Side-chain replacements in a minibinder against YabP

The binder covers two stretches of strand and their adjoining loops on the Bacillaceae sporulation protein YabP, a surface where hydrophobic side chains lie beside acidic ones. Every structure and binding outcome described here is computed, and none is measured.

Target sequence: MDSTGGKTVEHDVTMRGRKVIEITGVKQVESFDSEEFLLETVMGFLSIRGQNLQMKNLDVDKGVVSIKGKVYDLVYVDEHGGDKAKGLFSKLFK

Starting binder sequence: SSEKEKILNQLKNAFRQIEELEKEVSKLNKEDLDPAEKTLSNYQTFFAEQKKAVEKLPEKERRELKKEIRELQKFAFEVLVEVFKQKKKQ

The two are predicted to dock like this:
């Protein structure tokens, strides 16, 4: 698994025109679909919900994710991992 | 249920397609990386559609399939990461 290696990066959220959002301090992406991104950041898990969300750019080394689309809300969630039970695809992931 | 099986089959097909891309990504040239990125981005719509389809199922099946969709999303994202890494090298 690739990670940013724990480099210290400030977590910022920048949104321009409610069309593009840039997030820094991203450690992992747990969900990315056209209506929801769930990001593990250095400041916790961040849920971004919207319409026609598409990943525009990604810089893994710097932990930067850029999302294009209409953003409805951003919510920090502390307890997302209650569904850590192994599924079929988790075994196939290797 | 029959609907659970249909969703699982669609997830299996998506997994195979993403796995094929994972195996080839390090060998793709610049002209092939943009189509690869587009293919993975199109799965974002697929994932949203599958999450909606799962909401019609009984609770136990919903929880099981939501976990499978999440794992597939993580896999697809990791492959997309490799696509962007390859694009930076070129």
């Amino acid at each position: 698994m690739d990670s940013t290696g724990g480099k210290t990066v400030e977590h910022d959220v920048t949104m321009r025109g409610r069309k593009v959002i840039e997030i820094t301090g991203v450690k992992q992406v747990e969900s990315f679909d056209s209506e929801e991104f769930l990001l593990e950041t250095v400041m916790g898990f961040l849920s971004i919900r919207g319409q026609n969300l598409q990943m525009k750019n990604l810089d893994v080394d710097k932990g930067v994710v850029s999302i294009k689309g209409k953003v409805y809300d951003l919510v920090y969630v502390d307890e997302h991992g209650g569904d850590k039970a192994k599924g079929l695809f988790s075994k196939l992931f290797k | 249920s029959s609907e659970k099986e249909k969703i699982l089959n669609q997830l299996k097909n998506a997994f195979r397609q993403i796995e094929e891309l994972e195996k080839e990504v390090s060998k793709l040239n610049k002209e092939d990386l943009d189509p690869a990125e587009k293919t993975l981005s199109n799965y974002q719509t697929f994932f949203a559609e599958q999450k909606k389809a799962v909401e019609k199922l009984p609770e136990k099946e919903r929880r099981e399939l939501k976990k499978e969709i999440r794992e597939l999303q993580k896999f697809a994202f990791e492959v997309l990461v490799e696509v962007f890494k390859q694009k930076k090298k070129q």

The 90-residue binder meets this surface mainly through helices 2 and 3. Each trial modifies the incumbent, the best design so far, and replacements carry forward only when the variant outperforms it.

Trial 1 changes leucine 11 to isoleucine, lysine 12 to tryptophan and glutamate 68 to threonine, and underperforms the starting design in silico. Originally, Leu11 in helix 1 rests on target Phe89, which Lys12 grazes, while Glu68 in helix 3 hydrogen-bonds to the backbone of target Leu88 and Phe89. The variant has no reliable placement, so its contacts cannot explain the decline.

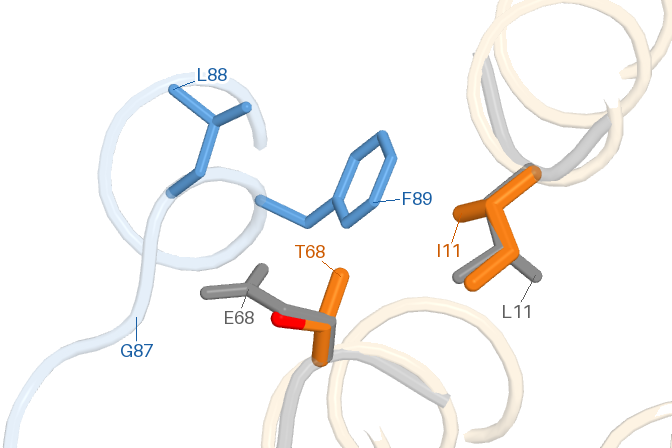
Glutamate 68 to threonine and leucine 11 to isoleucine are overlaid on the earlier pose, with old side chains gray, new ones orange and target Gly87, Leu88 and Phe89 blue. In every panel, a dashed line is a polar contact in that particular model; the text goes by what most predictions agree on, which may be fewer bonds.

Trial 2, threonine 45 to proline with leucine 80 to tyrosine, outperforms the incumbent in silico, and both replacements are kept. In helix 2, Pro45 sits against target Ser34, which threonine only brushed. In helix 3, Tyr80 retains leucine's contact with target Met55 and also reaches Phe32. The pose shifts, and salt bridges to target Glu30 and Glu36 disappear along with a hydrogen bond to Asp33. Fuller packing may outweigh these losses, though neither replacement is tested alone.

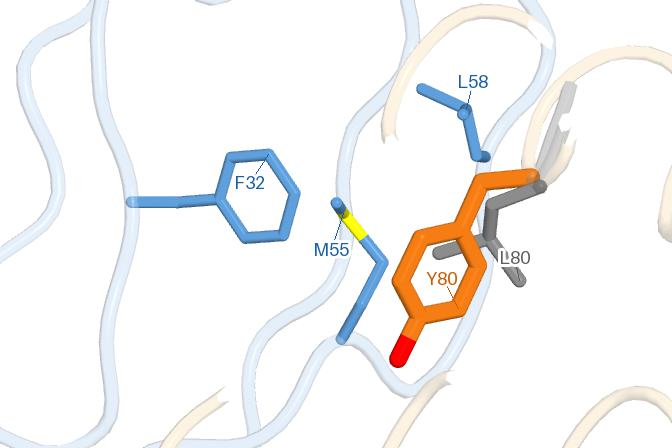
Leucine 80 to tyrosine is shown in the new pose with target Phe32, Met55 and Leu58.

In trial 3, changing phenylalanine 84 to leucine yields a design that underperforms in silico. The ring on helix 3 spans target Lys56, Asn57 and Leu58, whereas leucine reaches only Leu58. The binder shifts, gaining contacts elsewhere but separating its Tyr80 from target Phe32. A broad aromatic face probably covers this strand better.

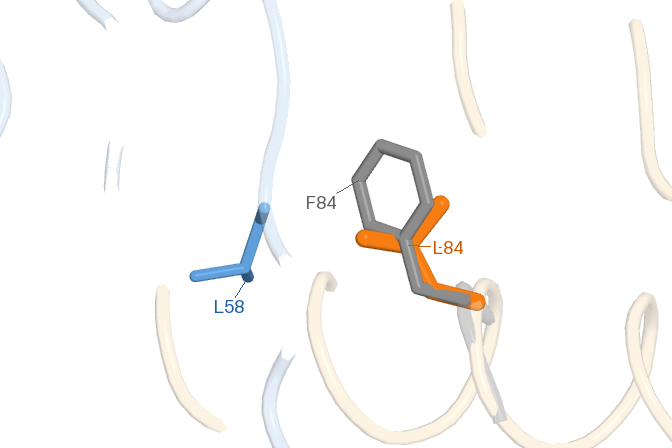
Phenylalanine 84 to leucine is shown in the new pose beside target Leu58.

Trial 4 changes phenylalanine 77 to leucine, outperforms in silico and supplies the new incumbent. This helix 3 position still touches target Val29, Phe32 and Met55 but gives up Leu58, while binder Phe84 gains contact with target Met55. The smaller hydrophobic side chain may let its neighbors settle more closely.

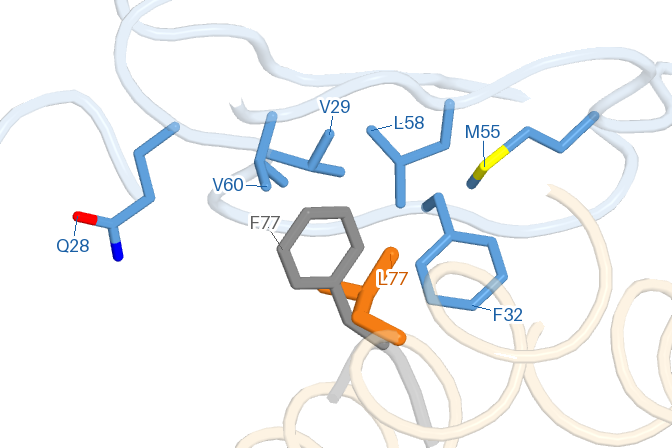
Phenylalanine 77 to leucine appears among target Val29, Phe32, Met55 and Leu58.

Trial 5 pairs alanine 48 to asparagine with leucine 77 to phenylalanine and underperforms by a wide margin in silico. In the incumbent, Ala48 of helix 2 lies against target Asp33 and Glu35, and Leu77 against target Val29, Phe32 and Met55. The variant cannot be placed with confidence. It undoes the previous gain, and asparagine may add crowding.

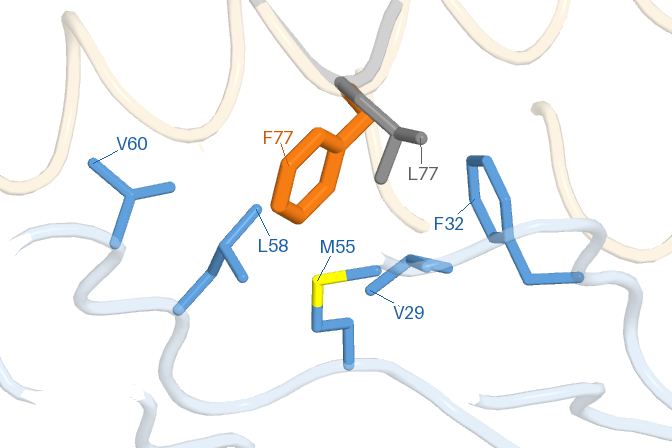
Leucine 77 to phenylalanine is overlaid on the earlier pose near target Val29, Phe32 and Met55.

With serine 41 to glycine, trial 6 roughly matches the incumbent in silico, so serine stays. Serine in helix 2 only skims target Gln54, whereas glycine hydrogen-bonds to it through the binder's backbone. That bond brings no evident advantage here.

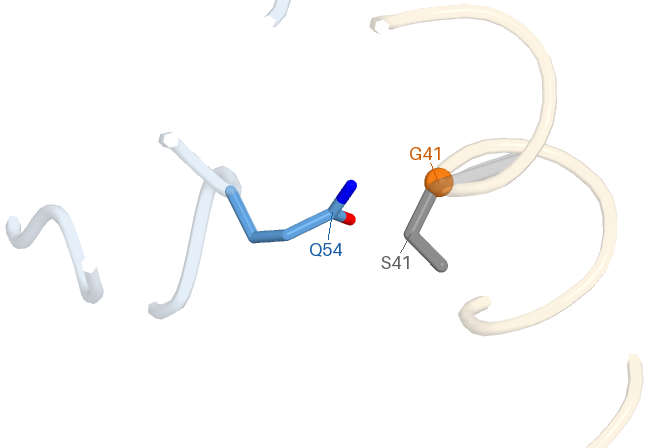
Serine 41 to glycine is shown beside target Gln54.

Trial 7 combines glutamate 37 to arginine, phenylalanine 47 to tyrosine and leucine 77 to phenylalanine, and greatly underperforms in silico. Reversing the charge at position 37 in helix 2 removes a salt bridge to target Lys56. Tyr47 meets target Phe32 and Asp33 as phenylalanine did. In a shifted pose, Phe77 regains target Leu58, but binder Phe84 loses target Met55. Both the lost charge pair and the altered packing could contribute.

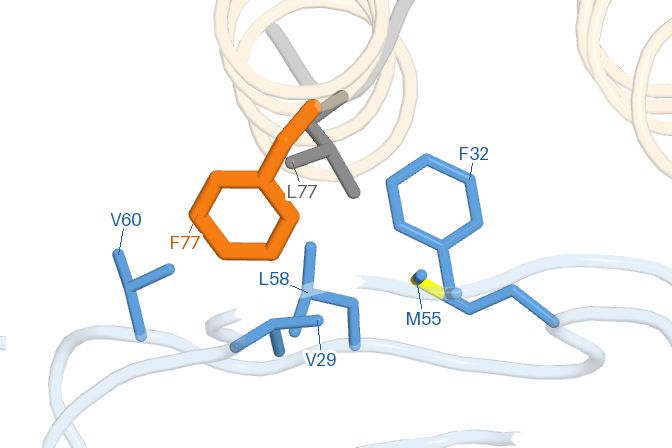
Leucine 77 to phenylalanine appears with target Val29, Phe32, Met55 and Leu58.

Glutamine 44 to methionine and arginine 70 to glutamate make up trial 8, which underperforms heavily in silico. Gln44 in helix 2 nestles against target Phe32, Asp33, Ser34 and Gln54 and hydrogen-bonds to the target backbone, whereas methionine retains only Phe32. In helix 3, Arg70 has no steady partner, but Glu70 forms a salt bridge with target Arg49. The binder adopts a different pose, perhaps encouraged by that pairing.

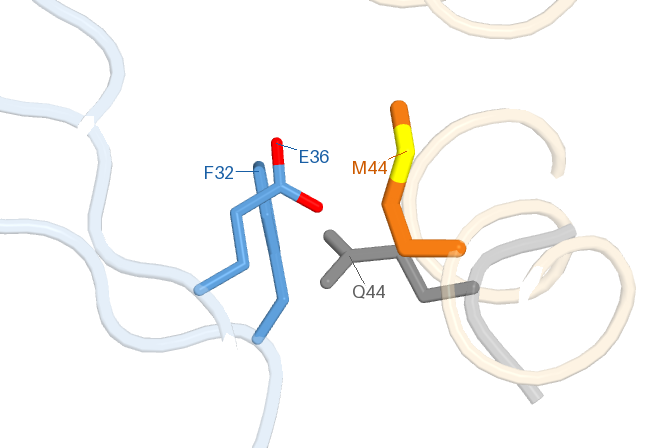
Glutamine 44 to methionine is shown in the new pose with target Phe32 and Glu36.

Serine 41 to glycine and glutamine 44 to methionine make up trial 9, which outperforms in silico and becomes the incumbent. Gly41 again bonds to target Gln54. Met44 gives up glutamine's side-chain hydrogen bonds, but preserves its packing and its backbone bond to target Ser34, and adds target Phe37, a suitable partner for a flexible nonpolar chain. Binder Leu77 also reaches target Leu58. Since glycine alone makes little difference, methionine appears to help, at least alongside it. The decline in trial 8 may therefore reflect the binder's Glu70 or its retained Ser41.

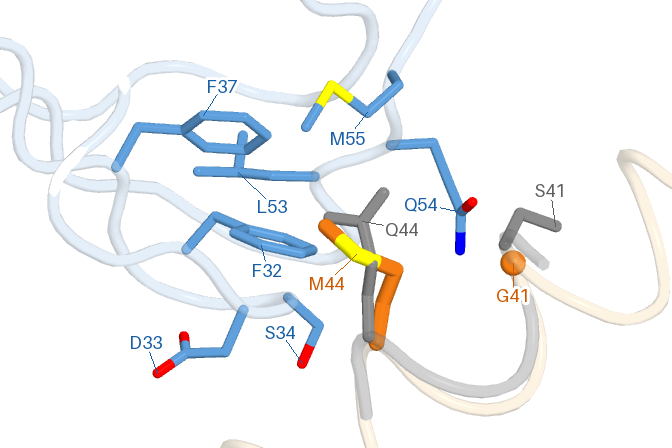
Glutamine 44 to methionine and serine 41 to glycine appear with target Phe32, Ser34, Phe37 and Gln54.

Trial 10, arginine 70 to histidine with alanine 76 to serine, performs about level with the incumbent in silico, and neither is adopted. His70 hydrogen-bonds to the backbone of target Glu30 and leans on Phe93, which arginine scarcely reached. Position 76 in helix 3 remains at the fringe of target Phe32. Added contacts with the target's C-terminal tail seem to count for little.

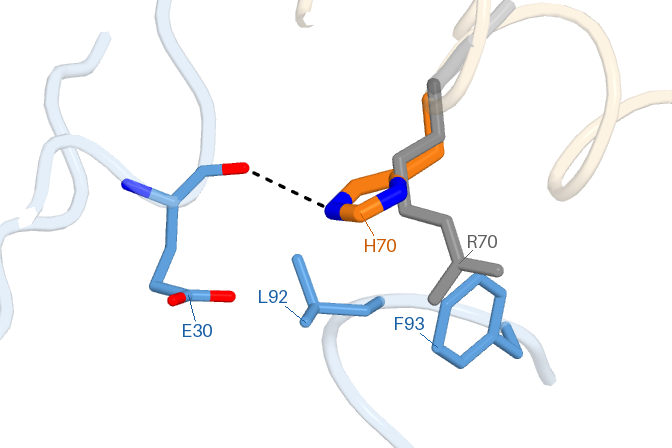
Arginine 70 to histidine is shown with target Glu30, Leu92 and Phe93.

In trial 11, glutamine 73 to histidine and tyrosine 80 to phenylalanine together underperform severely in silico. The incumbent's Gln73, in helix 3, hydrogen-bonds to target Ser31 and the Phe32 backbone, while its Tyr80 covers target Phe32 and Met55. No dependable pose emerges for the variant, and the missing amide, the missing hydroxyl or both could be responsible.

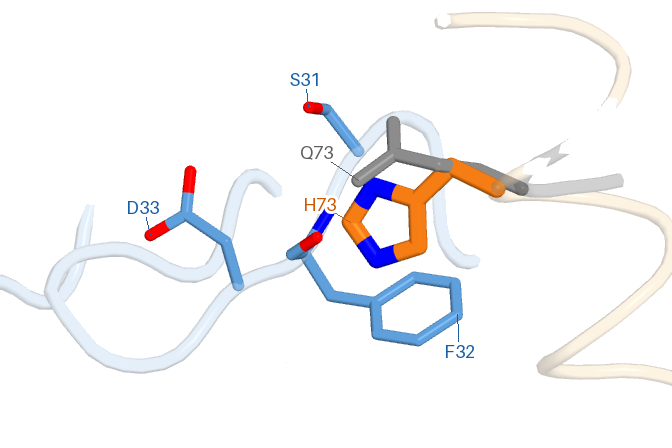
Glutamine 73 to histidine is overlaid on the earlier pose beside target Ser31, Phe32 and Asp33.

Changing methionine 44 to proline in trial 12 leaves performance essentially unchanged in silico, and methionine remains. Proline loses target Phe37 but holds the other packing partners and the backbone bond to target Ser34. The binder's hydrogen bonds to target Ser31 also vanish, suggesting that neither they nor the Phe37 contact is essential.

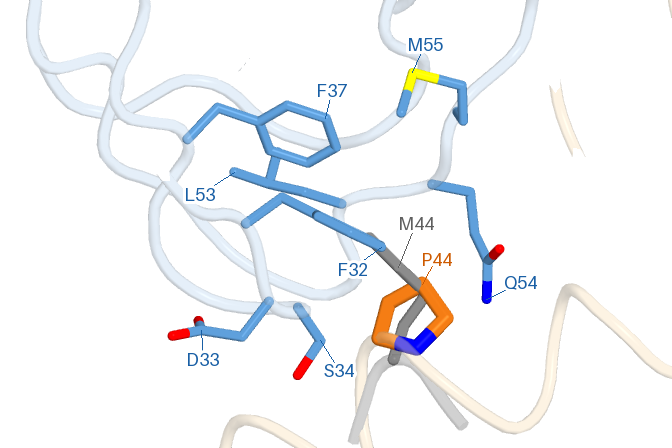
Methionine 44 to proline appears among target Phe32, Asp33, Ser34, Phe37 and Gln54.

Trial 13 changes methionine 44 to valine and leucine 77 to tyrosine, and is about on par in silico, so the incumbent stands. Valine, like proline, loses target Phe37 and keeps the Ser34 bond. Tyr77 touches target Val29 and Leu58 but loses Phe32, while binder Lys88 gains hydrogen bonds to target Asn57 and Leu58. A ring at position 77 thus seems tolerable in this combination, so size alone may not explain trial 4.

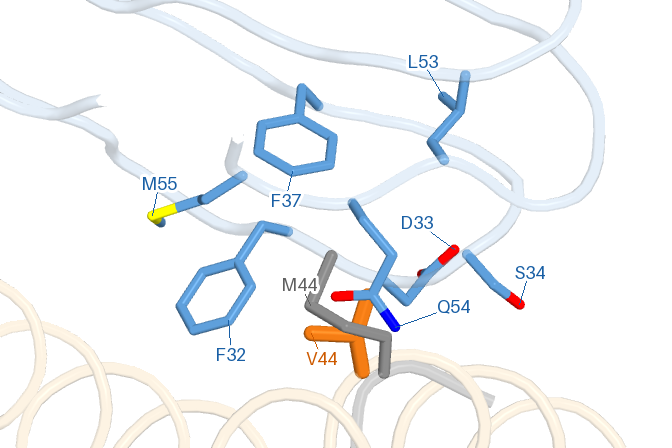
Methionine 44 to valine appears among target Phe32, Asp33, Ser34, Phe37 and Gln54.

Trial 14, alanine 48 to glutamate with phenylalanine 84 to valine, underperforms by a large margin in silico. The variant's pose is uncertain, leaving only the old contacts as a guide. Glutamate would bring negative charge beside target Asp33 and Glu35, and valine is probably too short to cover target Met55 through Leu58 as the ring does.

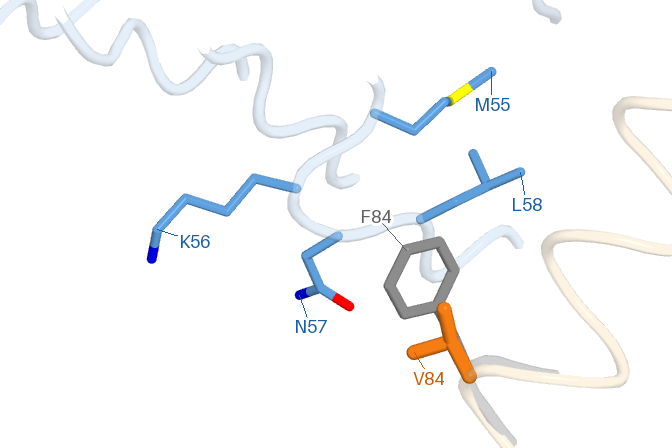
Phenylalanine 84 to valine is overlaid on the earlier pose along target Met55, Lys56, Asn57 and Leu58.

With glycine 41 to leucine, trial 15 strongly underperforms in silico. Binder Leu41 and Leu77 both gain contact with target Met55, but the backbone bond to target Gln54 is lost. Because serine does about as well as glycine without that bond in trial 6, leucine's bulk is the likelier problem.

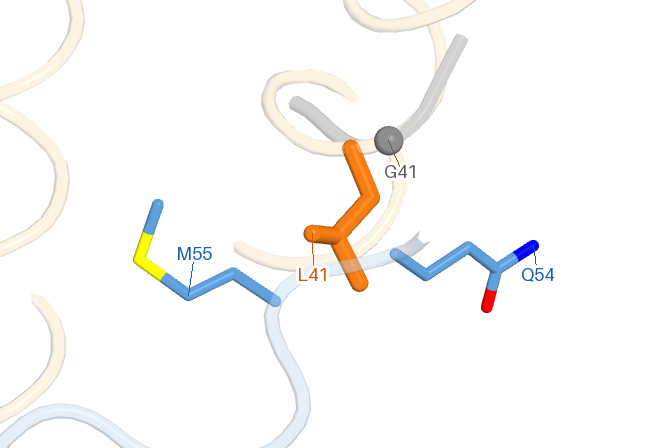
Glycine 41 to leucine is shown beside target Gln54 and Met55.

Trial 16 combines lysine 74 to methionine, valine 81 to alanine and lysine 88 to arginine, and outperforms the incumbent in silico. All three lie in helix 3 and are kept. Met74 grazes target Val29 and Glu30, where lysine had no lasting contact, and Ala81 keeps target Leu58 while releasing Val60. Arg88 preserves the salt bridge to target Asp59, lies against that residue and hydrogen-bonds to the Leu58 backbone, as suits a group with several donors. Binder Arg70 also gains a bond to the backbone of target Glu30. The individual contributions cannot be separated.

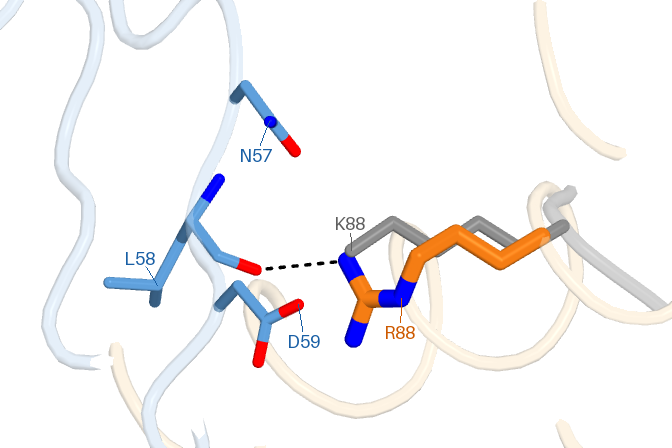
Lysine 88 to arginine is shown with target Asn57, Leu58 and Asp59.

The design from trial 16 is the best overall, far outperforming the start in silico with a confidently predicted interface. It carries Gly41, Met44, Pro45, Met74, Leu77, Tyr80, Ala81 and Arg88.

Final binder sequence: SSEKEKILNQLKNAFRQIEELEKEVSKLNKEDLDPAEKTLGNYMPFFAEQKKAVEKLPEKERRELKKEIRELQMFALEVYAEVFKQKRKQ

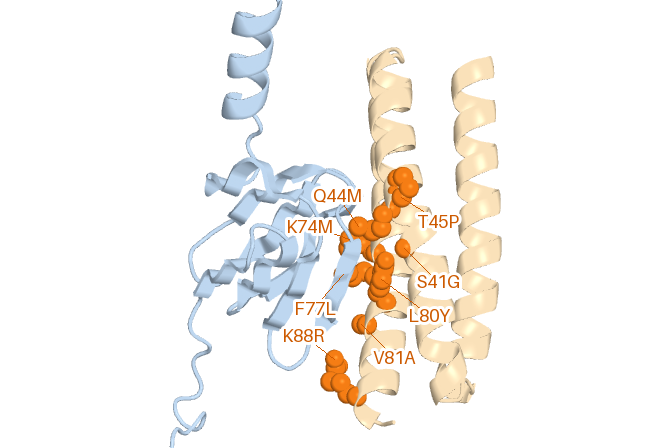
The whole final complex shows the target in pale blue and the binder in pale orange, with side chains that differ from the start as orange spheres.

The predictions favor a binder whose helix 3 covers target Val29, Phe32, Met55 and Leu58, with leucine at position 77 and aromatic rings at 80 and 84. On helix 2 they favor a small residue at 41 and a nonpolar one at 44 that keeps the backbone bond to target Ser34, with methionine, proline and valine all tolerated. Around this core, the best model sets binder Lys51, Lys52, Arg70 and Arg88 against target Asp33, Glu35, Glu30 and Asp59, respectively, and binder Gln73 against the target backbone. The predictions most directly disfavor bulk at binder position 41 and a smaller aliphatic residue at 84. Larger polar residues at 48, charge reversals at 37 or 70, and histidine at 73 with phenylalanine at 80 also look unfavorable, though that evidence comes only from combined replacements.